Student: The target is a bacterial DUF2703 domain-containing protein, possibly just one domain of it: MADSKKIIIEFLHTDLSRCIRCQMSEVSLEASLKHLDQAIQELGLNVTVKKIPIVTKEAAKKRGFTTSPTIKINGRDIEEIIHGSPRHTKSYCGSCSAVCQEDTECRTFFYDGKTYGYIPRKMIVEAIKKLYPQTKKSSD

The starting binder is a nanobody, numbered sequentially along its chain: EVQLVESGGGLVQAGGSLRLFCAASGFTVSDYFMAWLRQAPGKRREWVALIFSDGSIYYADSVKDRFTISRDNAKNTVSLQMNSLKPEDTAIYFCARMEPGSNFLWGQGTQVTVSS

Structure prediction before any mutation:
Amino acid sequence: MADSKKIIIEFLHTDLSRCIRCQMSEVSLEASLKHLDQAIQELGLNVTVKKIPIVTKEAAKKRGFTTSPTIKINGRDIEEIIHGSPRHTKSYCGSCSAVCQEDTECRTFFYDGKTYGYIPRKMIVEAIKKLYPQTKKSSD
Amino acid sequence: EVQLVESGGGLVQAGGSLRLFCAASGFTVSDYFMAWLRQAPGKRREWVALIFSDGSIYYADSVKDRFTISRDNAKNTVSLQMNSLKPEDTAIYFCARMEPGSNFLWGQGTQVTVSS
Repeated sequence: MADSKKIIIEFLHTDLSRCIRCQMSEVSLEASLKHLDQAIQELGLNVTVKKIPIVTKEAAKKRGFTTSPTIKINGRDIEEIIHGSPRHTKSYCGSCSAVCQEDTECRTFFYDGKTYGYIPRKMIVEAIKKLYPQTKKSSD
Repeated sequence: EVQLVESGGGLVQAGGSLRLFCAASGFTVSDYFMAWLRQAPGKRREWVALIFSDGSIYYADSVKDRFTISRDNAKNTVSLQMNSLKPEDTAIYFCARMEPGSNFLWGQGTQVTVSS
């Protein structure tokens, strides 16, 4: 019950300096955080964001990290929250292949009938709203 | 055919201003997440200013209060007004459509050089 208003967002990623699609996911996340600040404050939510760089094979294995980037909200993959199961769909990209570890691949995301090479802002917002319906005063 | 063409770059003294333009063809800019990014020599490309289809606007901390992104739906353009320019703003500036699909649509970029 103390955690009904606590939201933990984990952003798991590889070396962003060499992956343009991963950089765009970071951009989307940062934009989403700025957008969420207003709504979160008005609804009384406590959101914590952890950006977790995965730079070794052992770190990837420990966290079950198989595709970059991955976003989890309260421990659940964003595609699980939105679609009922994680998809972890992937596509080849030359720059991502150069920096993604052998055990990870460049992830794509399916949202609103479209495939994205980054995590869409609206997908994050919808995922939080799905976690939220229990707070009926906030949803009006 | 879908494309983006940046213009308005040039050489400017520190403290000066420039306005960049991004002309889009083949799609309507207000329907998409559009962005300005920049790449300085020897550095990674970084986002600068974002405008979402709903009109929400976000800036990188390094340019906040100095740069203004806007769009002109009649001309189908996205613009970046850059004020109080610093030498560290020197970069190639790119306009981009950030969705849909896994491949972003990029322009060729326009060079901005700020001399001290």

What does the site look like?

Tutor: The target offers a helical face running from I20 to H35, a strand and loop spanning K114 to Y118, and helical R121 and K122. The nanobody meets it with CDR loops and framework: W47 covers the target's V27, M98 covers M24, and W106 covers I20. All structures here, and every gain, loss or tie, are computed rather than measured.

Student: What happens with F52H and G101N in the binder?

Tutor: F52, in CDR2, rests on the target's A31 and R121, while G101, in CDR3, makes backbone hydrogen bonds with T115 and G117. The mutant ranks lower, so the starting design stays. No reliable pose emerges, and neither mutation can be singled out.

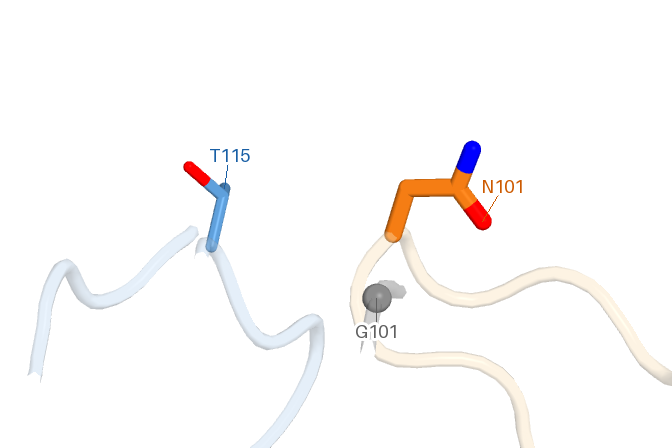
G101N near target T115, with the old side chain gray, the new one orange and target residues blue. Only one of the repeated predictions is pictured each time, with dashes for its possible hydrogen bonds; a bond that most other predictions lack is treated as absent in the text.

Student: And E99G alone?

Tutor: E99, in CDR3, only grazes the target's Y116 and Y118. The mutation is predicted to be beneficial, giving the best design so far. G99 just brushes Y118, so new contacts don't explain the gain. Glycine may let the loop settle, or remove a poorly accommodated charge.

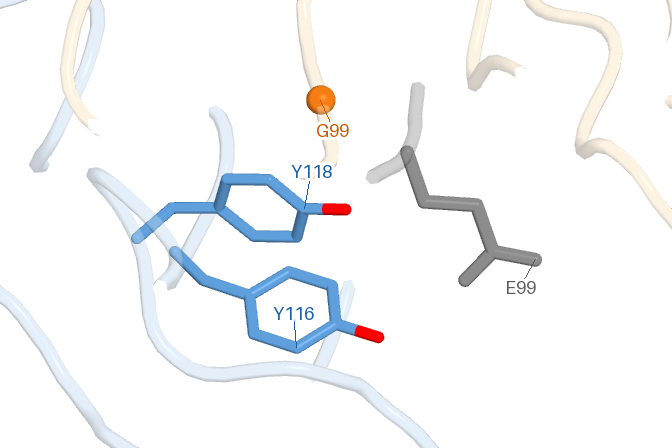
E99G beside target Y116 and Y118.

Student: What about adding A96T and F104Y?

Tutor: Both are in CDR3. A96 has no lasting target contact, whereas F104 lies against the target's I20, R21 and Y118. This mutant ranks far worse and is dropped. Its placement is too uncertain to reveal why.

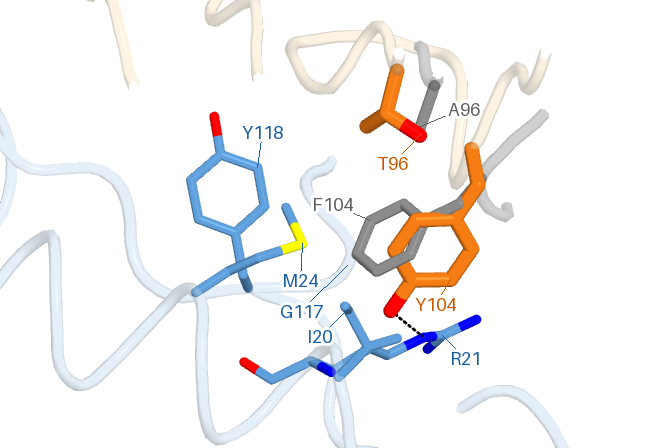
F104Y and A96T with target I20, R21, M24, G117 and Y118.

Student: Suppose A96T comes with Y58D instead?

Tutor: Y58, in CDR2, leans on the target's A31, and A96 makes no steady contact. The pair is predicted to be strongly deleterious, with no dependable pose. Aspartate might be a poor partner for nonpolar A31, but its effect isn't isolated.

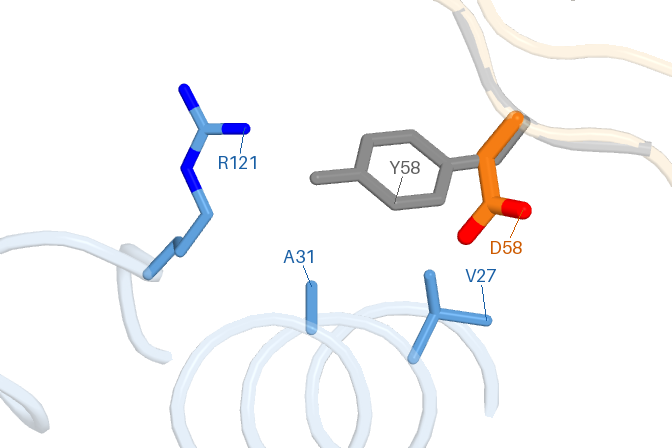
Y58D laid onto the earlier pose, near target V27, A31 and R121.

Student: How does F52D fare with F104Y?

Tutor: F52 now hardly reaches the target's R121, and F104 sits against I20, R21 and Y118. The mutant ranks higher, and both mutations join E99G. D52 forms a salt bridge with R121. Y104 adds packing on M24 and G117 and hydrogen bonds to the backbone of G117 and Y118. The pose shifts: the binder's F33 moves from Y118 to R121, R44 leaves S17 to pair with E26, and W47 trades M24 for a hydrogen bond to E30. Charge pairing plausibly helps, though the credit belongs to both mutations together.

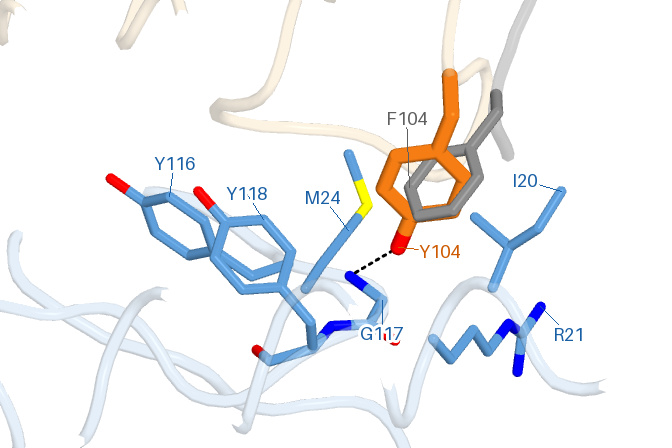
F104Y among target I20, R21, M24, Y116, G117 and Y118.

Student: What do S56G and Y104E do?

Tutor: S56, in CDR2, skims the target's R121, and Y104 has the packing and hydrogen bonds just described. The mutant ranks much lower and isn't kept. It cannot be placed with confidence. Exchanging a well-packed ring for a carboxylate is a likely cost, although S56G may contribute.

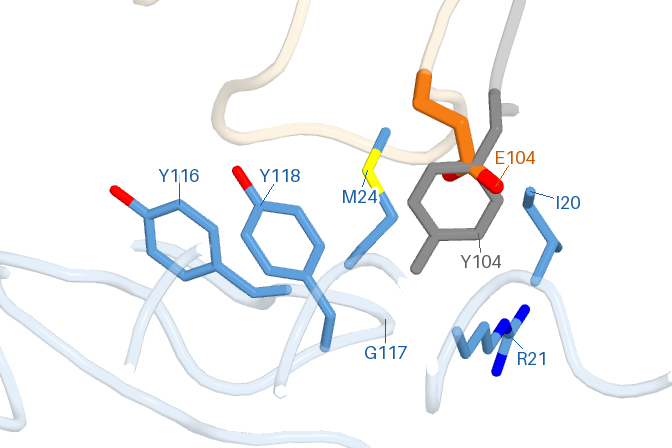
Y104E with target I20, R21, M24, Y116, G117 and Y118.

Student: And F33P with A96T?

Tutor: F33, in CDR1, packs against the target's R121, while A96 still lacks a steady partner. Together they are predicted to be beneficial, so the best design so far gains both. P33 only brushes Y118, but T96 reaches M24. The binder loses L50's packing on V27 and the hydrogen bonds from W47 to E30 and Y104 to Y118. Threonine may fill a gap while proline eases crowding. Since A96T also appears in mutants that rank far worse, context seems to matter.

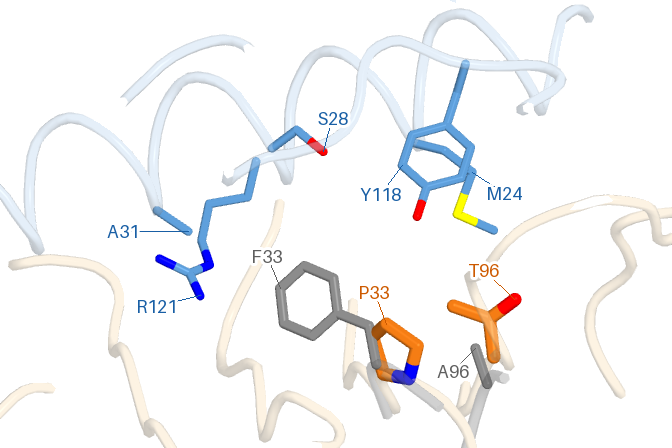
F33P and A96T with target M24, S28, A31, Y118 and R121.

Student: How about Y58I and P100Y?

Tutor: Y58 now lies against the target's A31, K34, H35 and R121, hydrogen bonding to the latter two. P100, in CDR3, rests on K114 and Y116. This mutant ranks far lower and is discarded. Y100 keeps proline's partners, but I58 retains only packing on A31 and R121. The binder's W47 also loses K34, and Y104 loses G117. Isoleucine's shorter reach and lack of a hydroxyl may explain part of the drop.

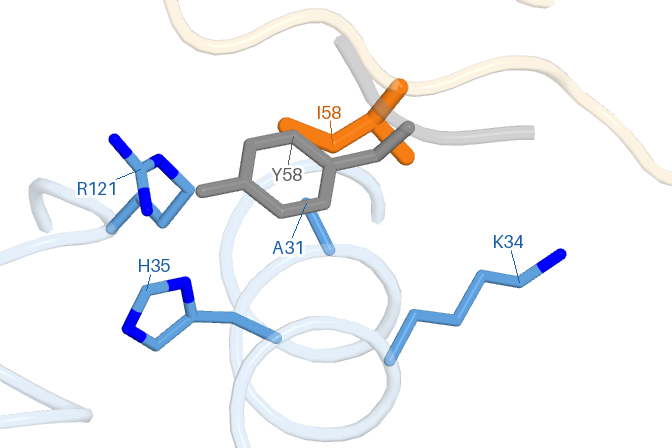
Y58I near target A31, K34, H35 and R121.

Student: What if Y58N comes with M98Y?

Tutor: Y58 has those same contacts, and M98, in CDR3, nestles against the target's M24, V27 and Y118. The combination is predicted to be strongly deleterious, leaving no trustworthy pose. Asparagine may be too short, or a rigid ring may not fit where methionine bends.

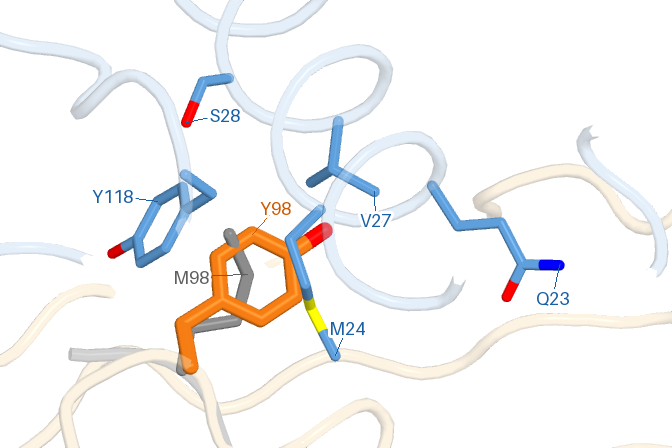
M98Y laid onto the earlier pose, among target Q23, M24, V27, S28 and Y118.

Student: What comes of D52Y with Y104E?

Tutor: D52 pairs with the target's R121. Y104 packs against I20, R21, M24, G117 and Y118 and hydrogen bonds to G117's backbone. The mutant ranks far worse. Y52 touches R121 without a salt bridge, and E104 merely grazes I20, R21, C93 and S95. As the pose shifts, the binder's L37 gains I20, but W47 loses E30 and K34, and D54 loses K122. Probably both the charge pair and the ring are missed.

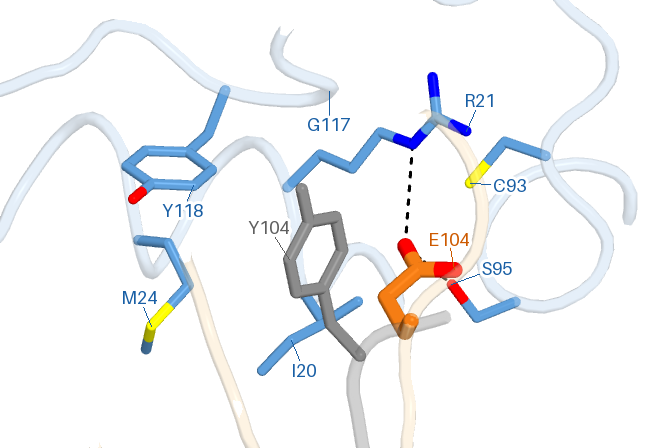
Y104E with target I20, R21, M24, C93, S95, G117 and Y118.

Student: And L50I with G99F?

Tutor: L50, in CDR2, lightly touches the target's V27, A31 and R121, and G99's backbone now hydrogen bonds to Y118. The mutant ranks much lower, and its binding mode is unresolved. Phenylalanine could crowd a spot where glycine already outranks glutamate, but isoleucine's different branching could matter too.

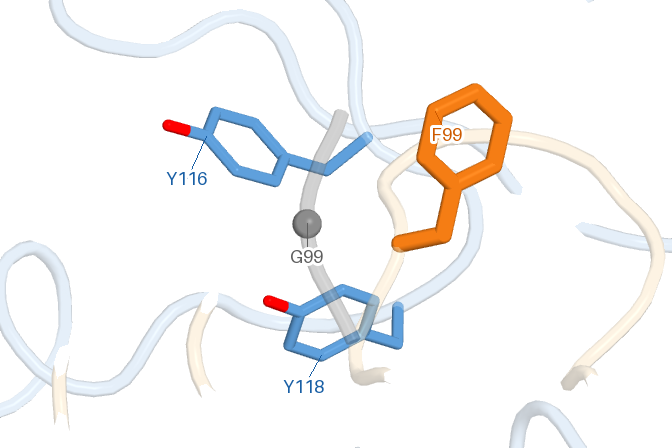
G99F laid onto the earlier pose, beside target Y116 and Y118.

Student: What about L50Q by itself?

Tutor: L50 has just those light contacts with V27, A31 and R121. The mutation is predicted to be strongly deleterious. Q50 grazes the same residues, yet the binder's D54 loses its salt bridges to R121 and K122. Leucine may help position CDR2, so even a residue with little direct contact can matter.

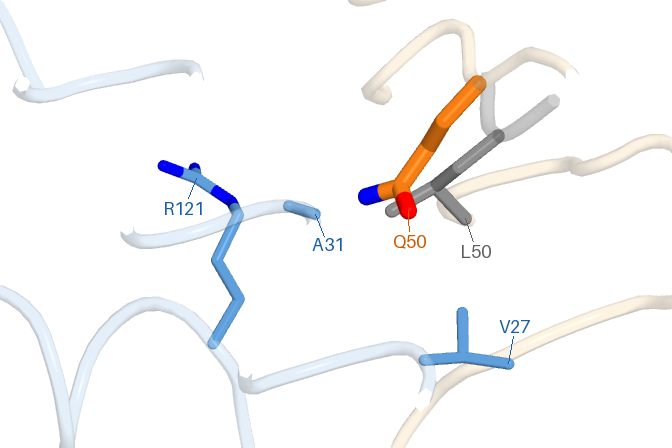
L50Q near target V27, A31 and R121.

Student: How do D54H and Y59F fare?

Tutor: Both lie in CDR2, where D54 bridges to the target's R121 and K122, and Y59 brushes K34. The mutant ranks far worse, without a credible pose. Histidine cannot supply the negative charge those basic residues pair with, which seems the likelier cause, though Y59F isn't tested separately.

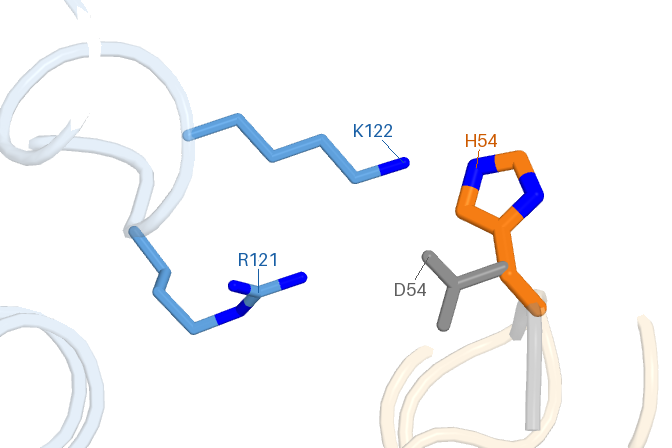
D54H laid onto the earlier pose, beside target R121 and K122.

Student: What happens with Y58F and Y104R?

Tutor: Y58 spans the target's A31, K34, H35 and R121, while Y104 sits among I20, R21, M24, G117 and Y118. This pair ranks far lower. The binder shifts, putting F58 on M24 and Y118, leaving R104 without steady contact and taking its R44 off L16. Arginine may be repelled by R21, and F58 lacks the hydroxyl for hydrogen bonding.

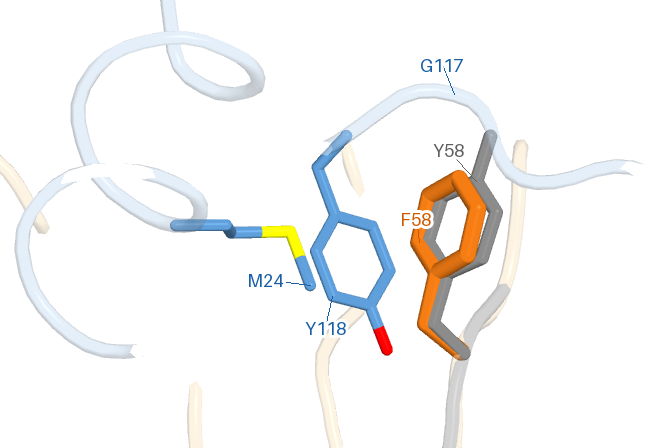
Y58F with the old binder laid onto the new pose, near target M24, G117 and Y118.

Student: And D52H with Y104F?

Tutor: D52 holds the salt bridge to the target's R121, and Y104 adds a hydrogen bond to G117 to its packing. A strongly deleterious effect is predicted. H52 only packs on R121, while F104 keeps I20, R21, M24 and Y118 but loses G117. The binder's L37 gains M24, and Y58 loses K34. Either lost polar interaction could be responsible.

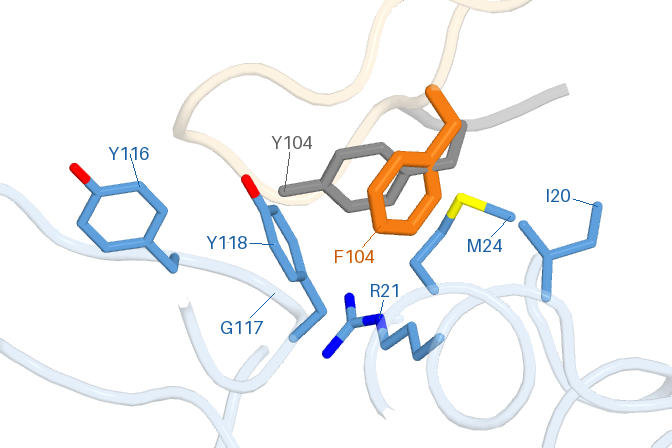
Y104F among target I20, R21, M24, Y116, G117 and Y118.

Student: What does Y104F do alone?

Tutor: It removes the hydroxyl from the ring that packs there and hydrogen bonds to G117. The mutation is predicted to be neutral, so Y104 stays. F104 keeps all the packing without that bond, and the binder's S102 gains a hydrogen bond to the target's R21. The ring apparently matters more than its hydroxyl, which points to D52H as the main cost in the previous mutant.

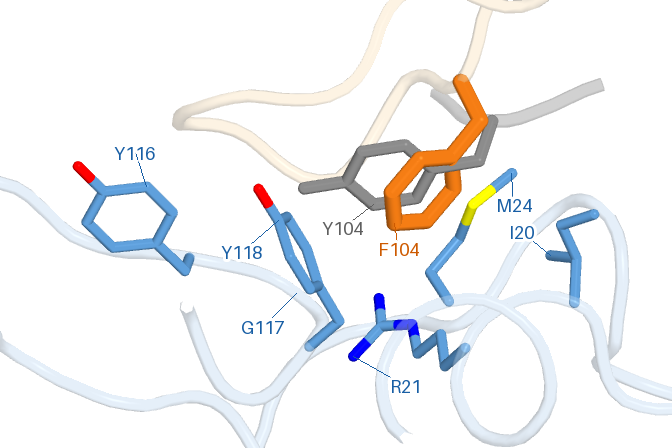
Y104F on its own, with target I20, R21, M24, Y116, G117 and Y118.

Student: How about P100R and Y104R?

Tutor: P100 lies on the target's K114 and Y116, and Y104 fills its patch beside R21. The mutant ranks much worse and has no well-defined pose. Placing arginines near K114 and R21 may cause repulsion, on top of sacrificing the aromatic packing.

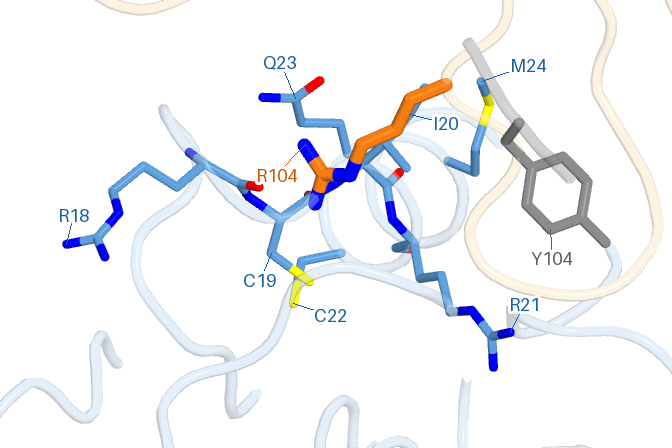
Y104R laid onto the earlier pose, near target R18 through M24.

Student: And G101E with Y104F?

Tutor: G101 hydrogen bonds backbone to backbone with the target's T115, and Y104 packs as before, bonding to G117. The mutant ranks about the same and isn't adopted. E101 has no stable contact, while F104 retains I20, R21, M24 and Y118. The T115 bond therefore looks dispensable in this design.

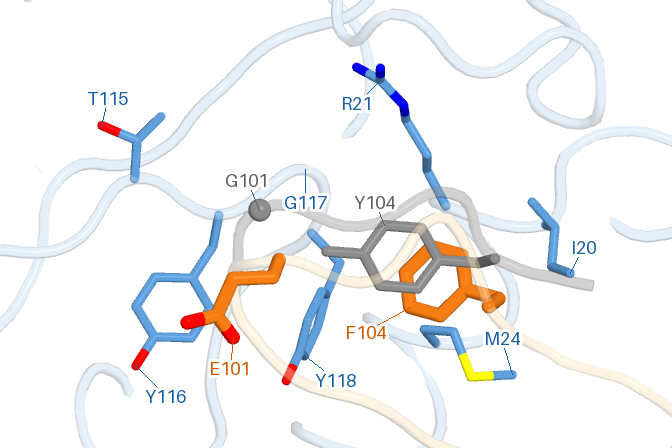
Y104F and G101E with target I20, R21, M24 and T115 through Y118.

Student: Which design is best overall?

Tutor: The one carrying F33P, F52D, A96T, E99G and F104Y, which ranks far better than the start and has a confidently predicted interface: EVQLVESGGGLVQAGGSLRLFCAASGFTVSDYPMAWLRQAPGKRREWVALIDSDGSIYYADSVKDRFTISRDNAKNTVSLQMNSLKPEDTAIYFCTRMGPGSNYLWGQGTQVTVSS

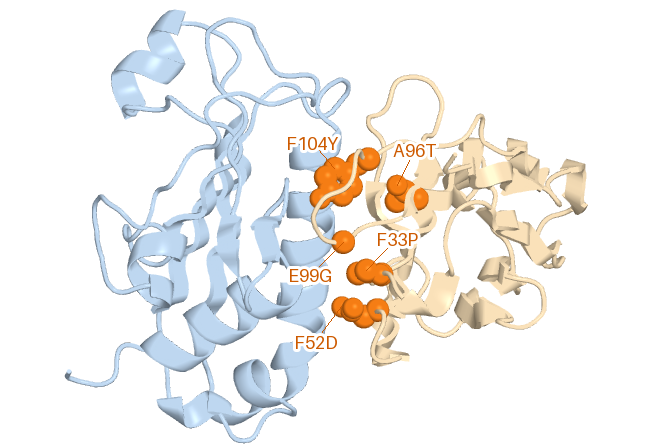
The whole final complex, with the target pale blue, the binder pale orange and side chains that differ from the start as orange spheres.

Student: So what does this target want from a binder?

Tutor: The predictions favor acidic residues at binder positions 52 and 54, facing the target's R121 and K122, and an aromatic ring at 104, either tyrosine or phenylalanine, against I20, R21, M24 and Y118. They favor tyrosine at 58, reaching H35 and R121, leucine at 50 and glycine at 99, with P33 and T96 supported as a pair. The binder's L37, W47, M98 and W106 cover the helical face, P100 rests on K114 and Y116, and D61 pairs with K34, though none of these is tested alone.

The predictions disfavor glutamine at 50. They also argue against charge at 104, losing either CDR2 aspartate, replacing Y58 and adding bulk at 99, although those warnings come from paired mutations.